Q: How does a nanobody grip a surface where greasy side chains lie among acidic and polar ones? The target is a homeodomain-like domain-containing protein from Hymenobacter.

Target sequence: MVLTKSVHPDPGMEPLTREQQIEALRKNLTVADQEKICARHHIGRATYYRIIQAFDLKNKVMLDIVQLAEANKQAADQRAEQAAASLKKLL

Starting nanobody: QVQLQESGGGLVQAGGSLRLSCAASGRTYSVSEMGWFRQAPGTEREFVAAIILLIRLPYYADSVKGRFTISIDKAKNTVYLQMNSLKPEDTAVYYCAAGRNLRDDTTPGYWGQGTQVTVSS

Modelled complex:
């Protein structure tokens, strides 16, 4: 039972829907990542997707998935910053 | 390297409200979670609230659930803690924290200098 009560969210602080949260995770996970998680936790592909859809942060597999997606997002952002800096030098 | 600057602390009567702000600057792409810890004199620093930035998912210590709300303004790289129904037990220095993971016993990578919140009865 989630009892969070942001009755009046502040301007510019847009919450994500569950669907948007799942999409953010999926955008930062590859098939290879999925295979790693499945092997590590001895689960099948269908169970992997079911865990993401359930979105239960008490589930240790779900926490592993979130952490991997976070790490991937960090790496991608770092590469983008470095690419932008290199382009700046050329211009 | 990430710098965190808190603001918004002060003195408030029990039952009142305060809103804390934490502005992040520097290499903010290295941060996956931001949140708040607090420390009262003679106690250990304790977790209060955090937000998972990728999915904008807040989570809270049991002692503050329903009273405190964490949020983020991504355009400003600023995290807010709305504190309602304040109690004298909430009196502490509140520290903004940032890092890879605030959920386990690894320490956050970055801390602010803290802002005092005092709740009088």

A: It has to bury the greasy groups while leaving the polar ones with partners or water. All structures and binding outcomes here come from computation, not measurement. Numbering is sequential along each chain, with no antibody scheme.

Q: The first round makes the replacements S30E in CDR1 and I52R in CDR2. Is this variant predicted to bind worse?

A: No, better, and it becomes the template, the best design so far. Like isoleucine, R52 rests against target V66, but it also forms a salt bridge with target E70, a plausible source of the gain. E30 gives up a backbone hydrogen bond to target Q74, and framework R19 loses its bridge to target D10. This round cannot separate the two replacements.

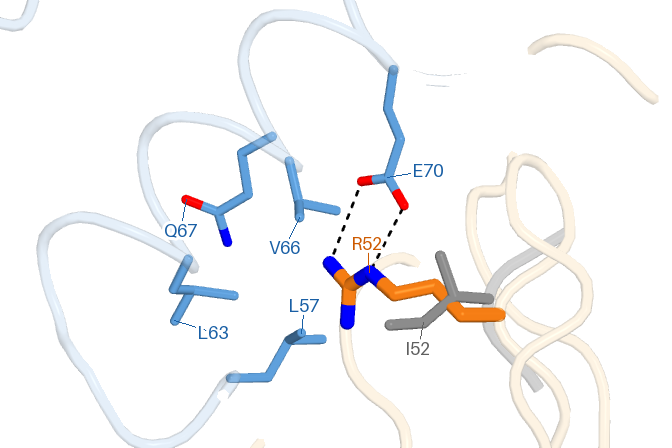
I52R near target V66 and E70, with the old side chain gray, the new one orange and target residues blue. Here and below, any dashes link polar atoms that lie close in one sampled model; the text follows the consensus of the predictions, so the two can differ.

Q: Does R56Q in CDR2 sacrifice predicted binding strength?

A: No, strength improves, and the template takes Q56. Glutamine stays against target L16 but drops arginine's hydrogen bonds to the backbone of target G12 and E14. Elsewhere, binder R27 gains a salt bridge with target E81. The local contacts don't explain the improvement.

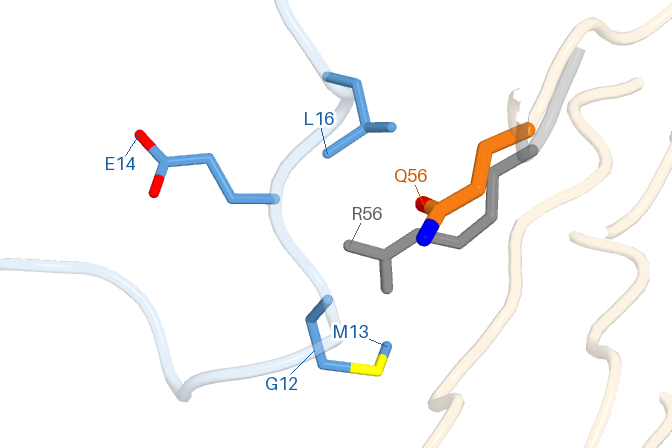
R56Q beside target G12, E14 and L16.

Q: What's the predicted effect of E30T and E33V in CDR1 with R100N and G109K in CDR3?

A: Positive, so all four enter the template. N100 hydrogen-bonds to target Q74, where arginine had no steady contact. Position 30 still only grazes Q74, and 33 and 109 have no lasting partner. Removing two acids near an acidic helix may also help, but no replacement can take sole credit.

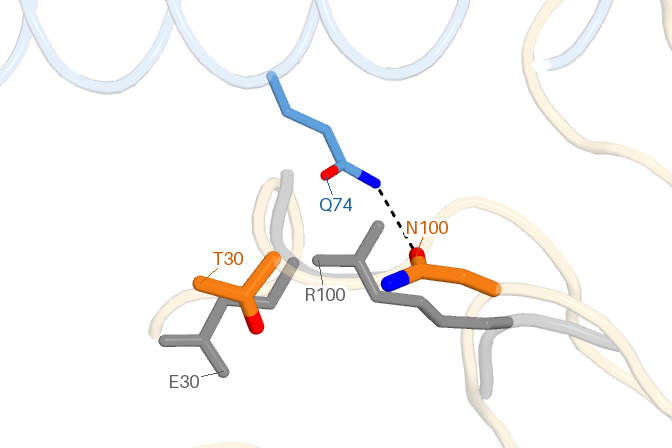
R100N and E30T around target Q74.

Q: Is the S32P variant, changed in CDR1, expected to bind worse?

A: No, about equally, and the template keeps serine. Proline lies against target E70 just as serine does. Binder N100 loses its hydrogen bond to target Q74, which suggests that bond is dispensable.

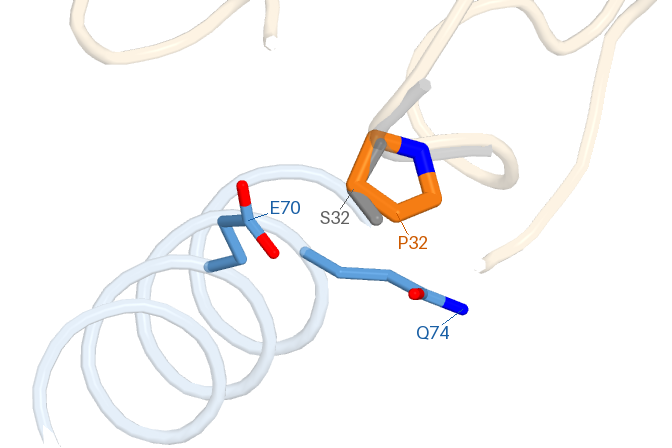
S32P near target E70 and Q74.

Q: Do Y29Q and T30N in CDR1, with L54T and Q56V in CDR2, sacrifice modelled strength?

A: Yes, a great deal, so the template stands. Y29's ring lies along target D77, Q78 and E81 and hydrogen-bonds to E81, whereas glutamine holds none of them. T54 leaves target A24 and A69 for a more polar setting at E70, K73 and Q74. V56 hardly reaches target L16, N30 has no steady partner, and the nanobody shifts. Lost packing is a likely cause, though the blame can't be divided.

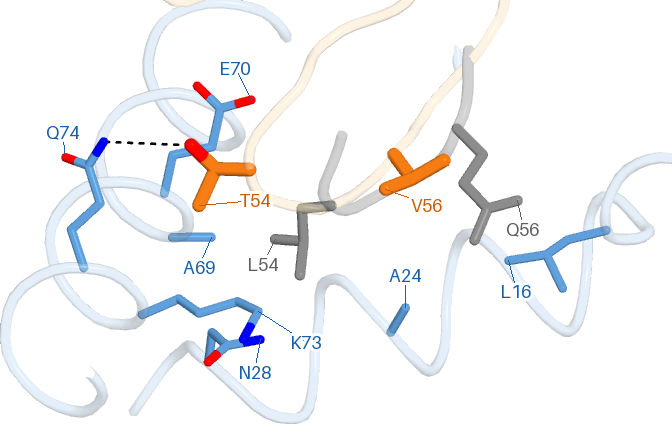
L54T and Q56V among target L16, A24, A69, E70, K73 and Q74.

Q: What's the computed effect of Y29I, I55Y, L57F and N100G, spread over all three CDRs?

A: Negative, strongly, and none is kept. I29 retains tyrosine's packing but not its hydrogen bond to target E81, and G100 loses target Q74. F57 keeps leucine's partners. Y55 occupies isoleucine's place among target Q21, L25, F55 and V66 and extends to E70. The pose moves, perhaps because that ring is too bulky, but its role isn't isolated.

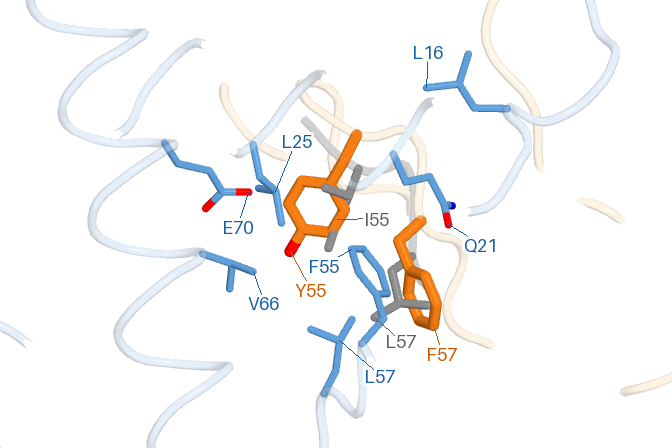
I55Y and L57F against target Q21, L25, F55, L57 and V66.

Q: Is the reversal Q56R predicted to bind worse?

A: No, about equally, and Q56 stays. Arginine keeps target L16 and regains the hydrogen bond to target E14's backbone. Glutamine's earlier advantage therefore looks small or dependent on the surrounding sequence.

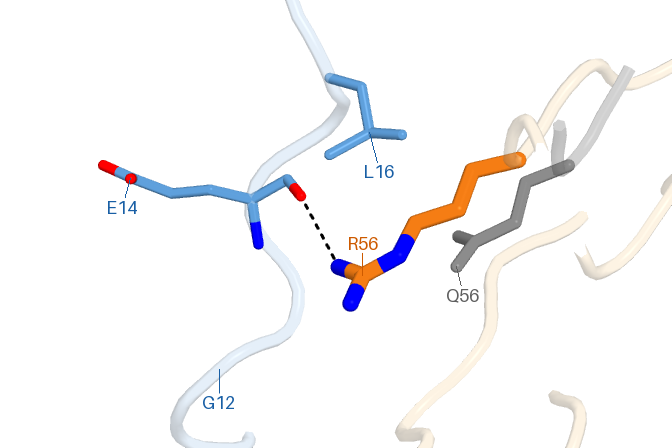
Q56R beside target G12, E14 and L16.

Q: Do I55V and L57F in CDR2 sacrifice expected strength?

A: No, strength is preserved, and the template is unchanged. Valine no longer packs against target V66 or Q21, but keeps L25, F55 and the backbone hydrogen bond to Q21. Phenylalanine covers target F55 and L57 as leucine does. Both replacements remain hydrophobic, which probably suits this greasy patch.

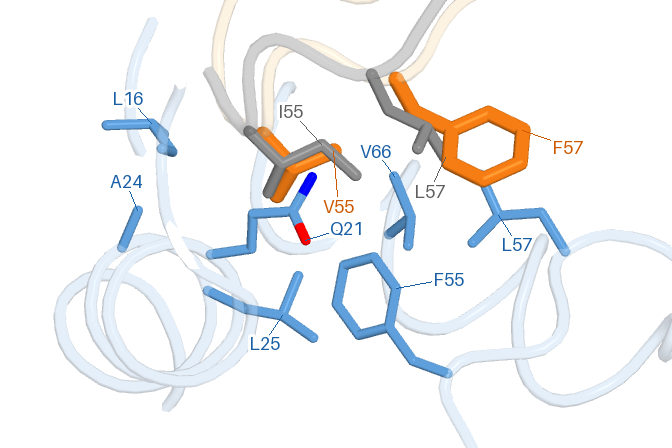
I55V and L57F by target Q21, L25, F55, L57 and V66.

Q: What's the predicted effect of L54S in CDR2?

A: Negative, so leucine stays. It nestles against target A24, A69 and E70, while serine only brushes A24, N28 and K73. The small alanines presumably leave a hollow that a short polar side chain cannot fill.

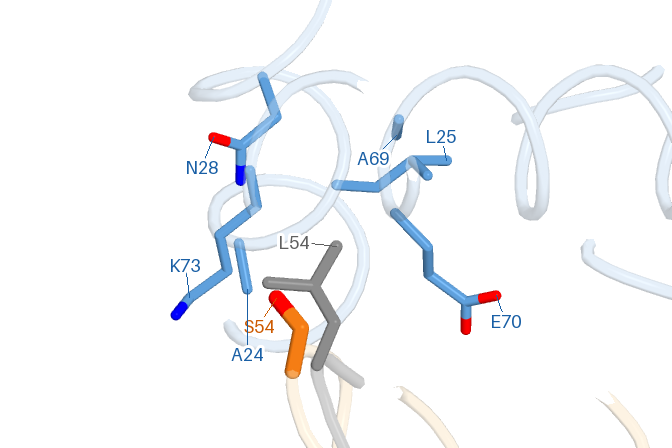
L54S near target A24, N28, A69, E70 and K73.

Q: Is the variant with S32T in CDR1 and I55S in CDR2 expected to bind worse?

A: Yes, much worse, and it is set aside. T32 keeps target E70 and adds Q74. S55 retains the backbone bond to target Q21, but of isoleucine's packing partners only L25 remains. Uncovering target F55 and V66 seems the likelier cause, though both replacements come together.

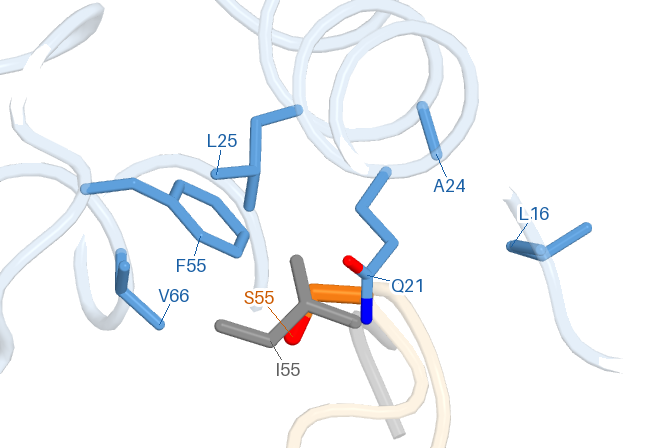
I55S among target Q21, L25, F55 and V66.

Q: Do R27Y and Y29L in CDR1 sacrifice computed strength?

A: Yes, strength is sacrificed, and neither is adopted. R27's salt bridge to target E81 disappears, along with Y29's hold on target D77, Q78 and E81. Neither new residue finds a steady partner. This acidic stretch seems to favor a positive charge, a hydrogen-bonding ring, or both.

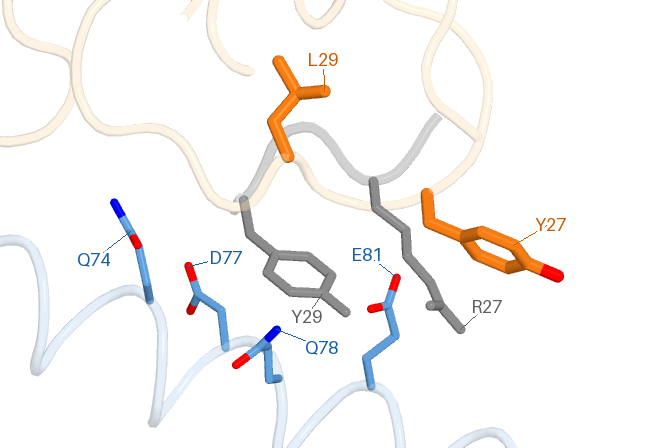
Y29L and R27Y by target D77, Q78 and E81.

Q: What's the modelled effect of I55P in CDR2?

A: Negative, severely, so isoleucine remains. The variant has no reliable predicted placement, so its contacts can't be read. Proline restricts the backbone and lacks an amide hydrogen, which could disrupt both the bond to target Q21 and the loop's hydrophobic fit.

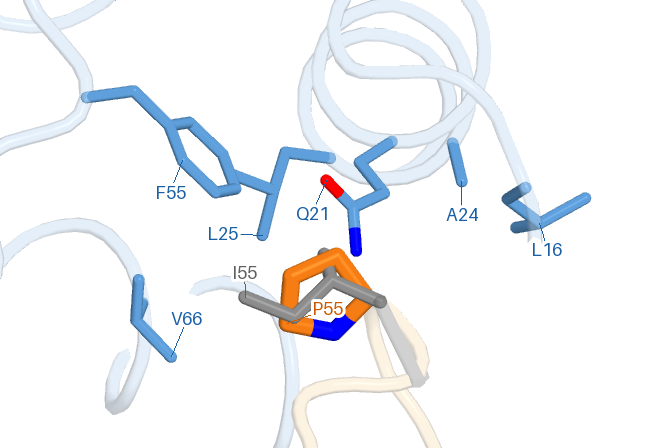
I55P, with target Q21, L25, F55 and V66.

Q: Is the R52S variant, changed in CDR2, predicted to bind worse?

A: Yes, far worse, and the template keeps arginine. Serine loses both the packing against target V66 and the salt bridge to E70, while binder I55 slips off target F55. As a lone replacement, it points to the value of arginine's long stem and charged tip, without separating the two.

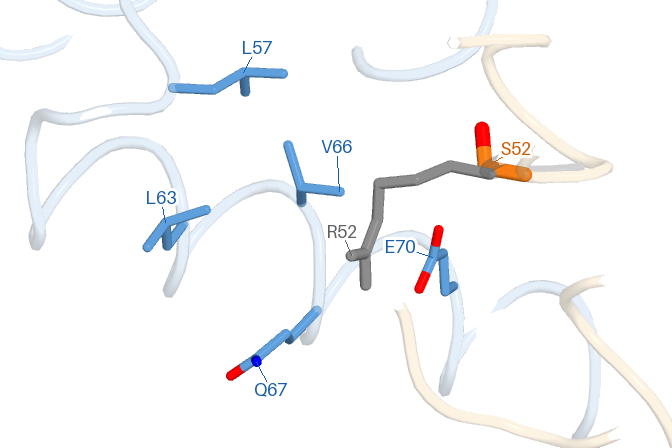
R52S beside target V66 and E70.

Q: Does L57M in CDR2 sacrifice expected strength?

A: No, strength is preserved, though the template retains leucine. Methionine keeps target F55 and lets go of target L57. This position seems to accept several hydrophobic shapes.

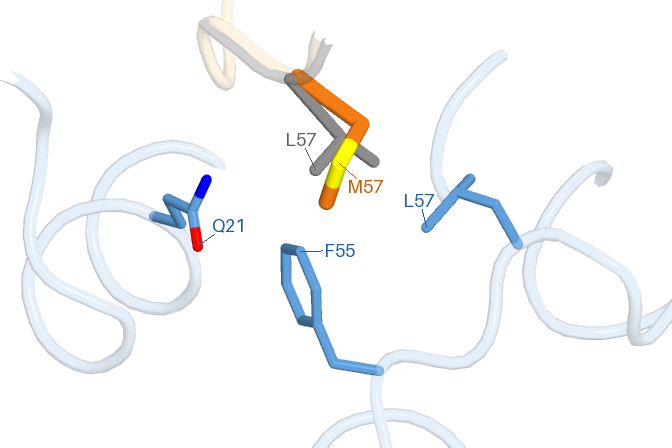
L57M near target F55 and L57.

Q: What's the predicted effect of Q56R with R103N, T107D and K109D in CDR3?

A: Neutral, leaving the template as it is. R56 keeps target L16 and bonds to the backbone of G12 and E14. The three CDR3 positions have no steady target contact before or after, which may be why so much added negative charge is tolerated.

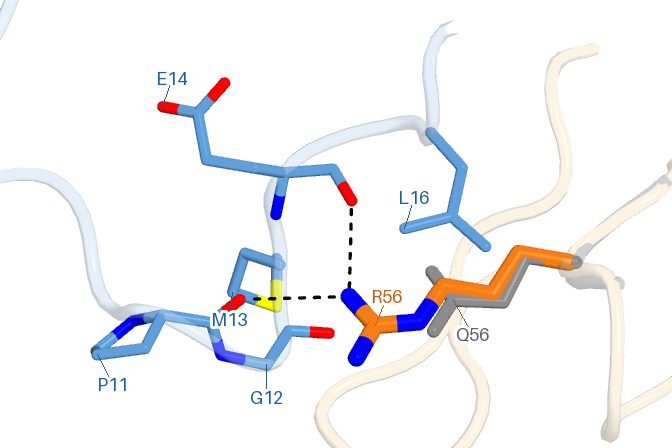
Q56R along target G12, M13, E14 and L16.

Q: Is the L54F variant, changed in CDR2, expected to bind worse?

A: Yes, worse, so it is not kept. Phenylalanine retains target A24, A69 and E70 and adds N28 and K73. More contact brings no benefit here, perhaps because the rigid ring fits the hollow poorly and presses on polar neighbors.

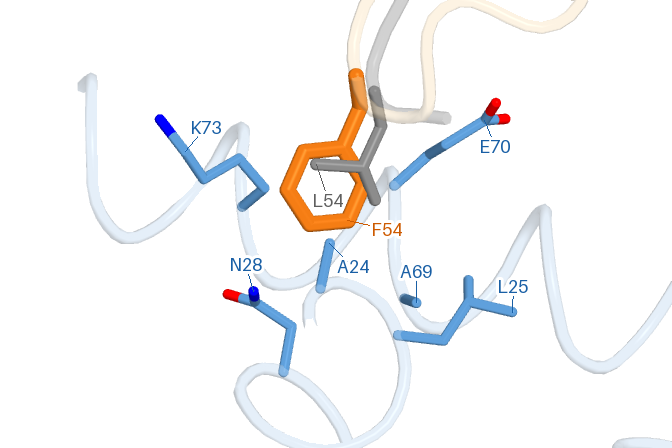
L54F among target A24, N28, A69, E70 and K73.

Q: Which design is best overall?

A: The template from the third round, carrying S30T, E33V, I52R, R56Q, R100N and G109K. It is predicted to bind far better than the starting nanobody, with a confidently modelled interface.

Final sequence: QVQLQESGGGLVQAGGSLRLSCAASGRTYTVSVMGWFRQAPGTEREFVAAIRLLIQLPYYADSVKGRFTISIDKAKNTVYLQMNSLKPEDTAVYYCAAGNNLRDDTTPKYWGQGTQVTVSS

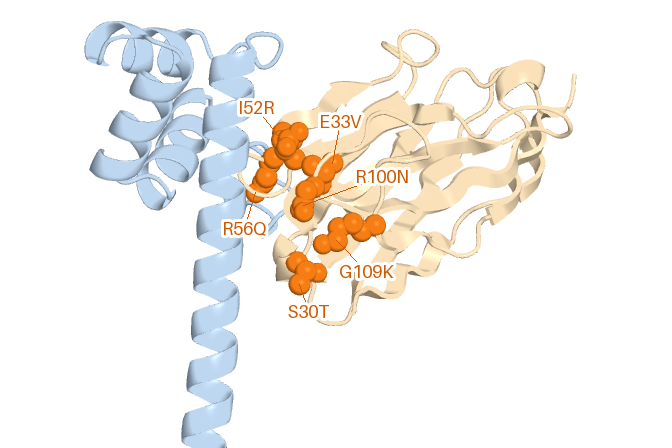
The final complex, with the target pale blue, the binder pale orange and side chains changed from the start as orange spheres.

Q: What does this target want from a binder?

A: The predictions favor a hydrophobic CDR2 with polar support. Binder position 52 suits arginine, lying across target V66 and pairing with E70. Position 54 suits leucine against target A24 and A69. Position 55 suits isoleucine or valine against target L25 and F55, with its backbone bonded to Q21. In CDR1, R27 and Y29 together hold the region around target E81.

There is more freedom at binder position 57, which accepts leucine, methionine or phenylalanine, at 56, which takes glutamine or arginine, and at CDR3 positions without target contact. The predictions disfavor serine at 52 or 54, phenylalanine at 54, proline and probably serine at 55, and replacing R27 and Y29 together.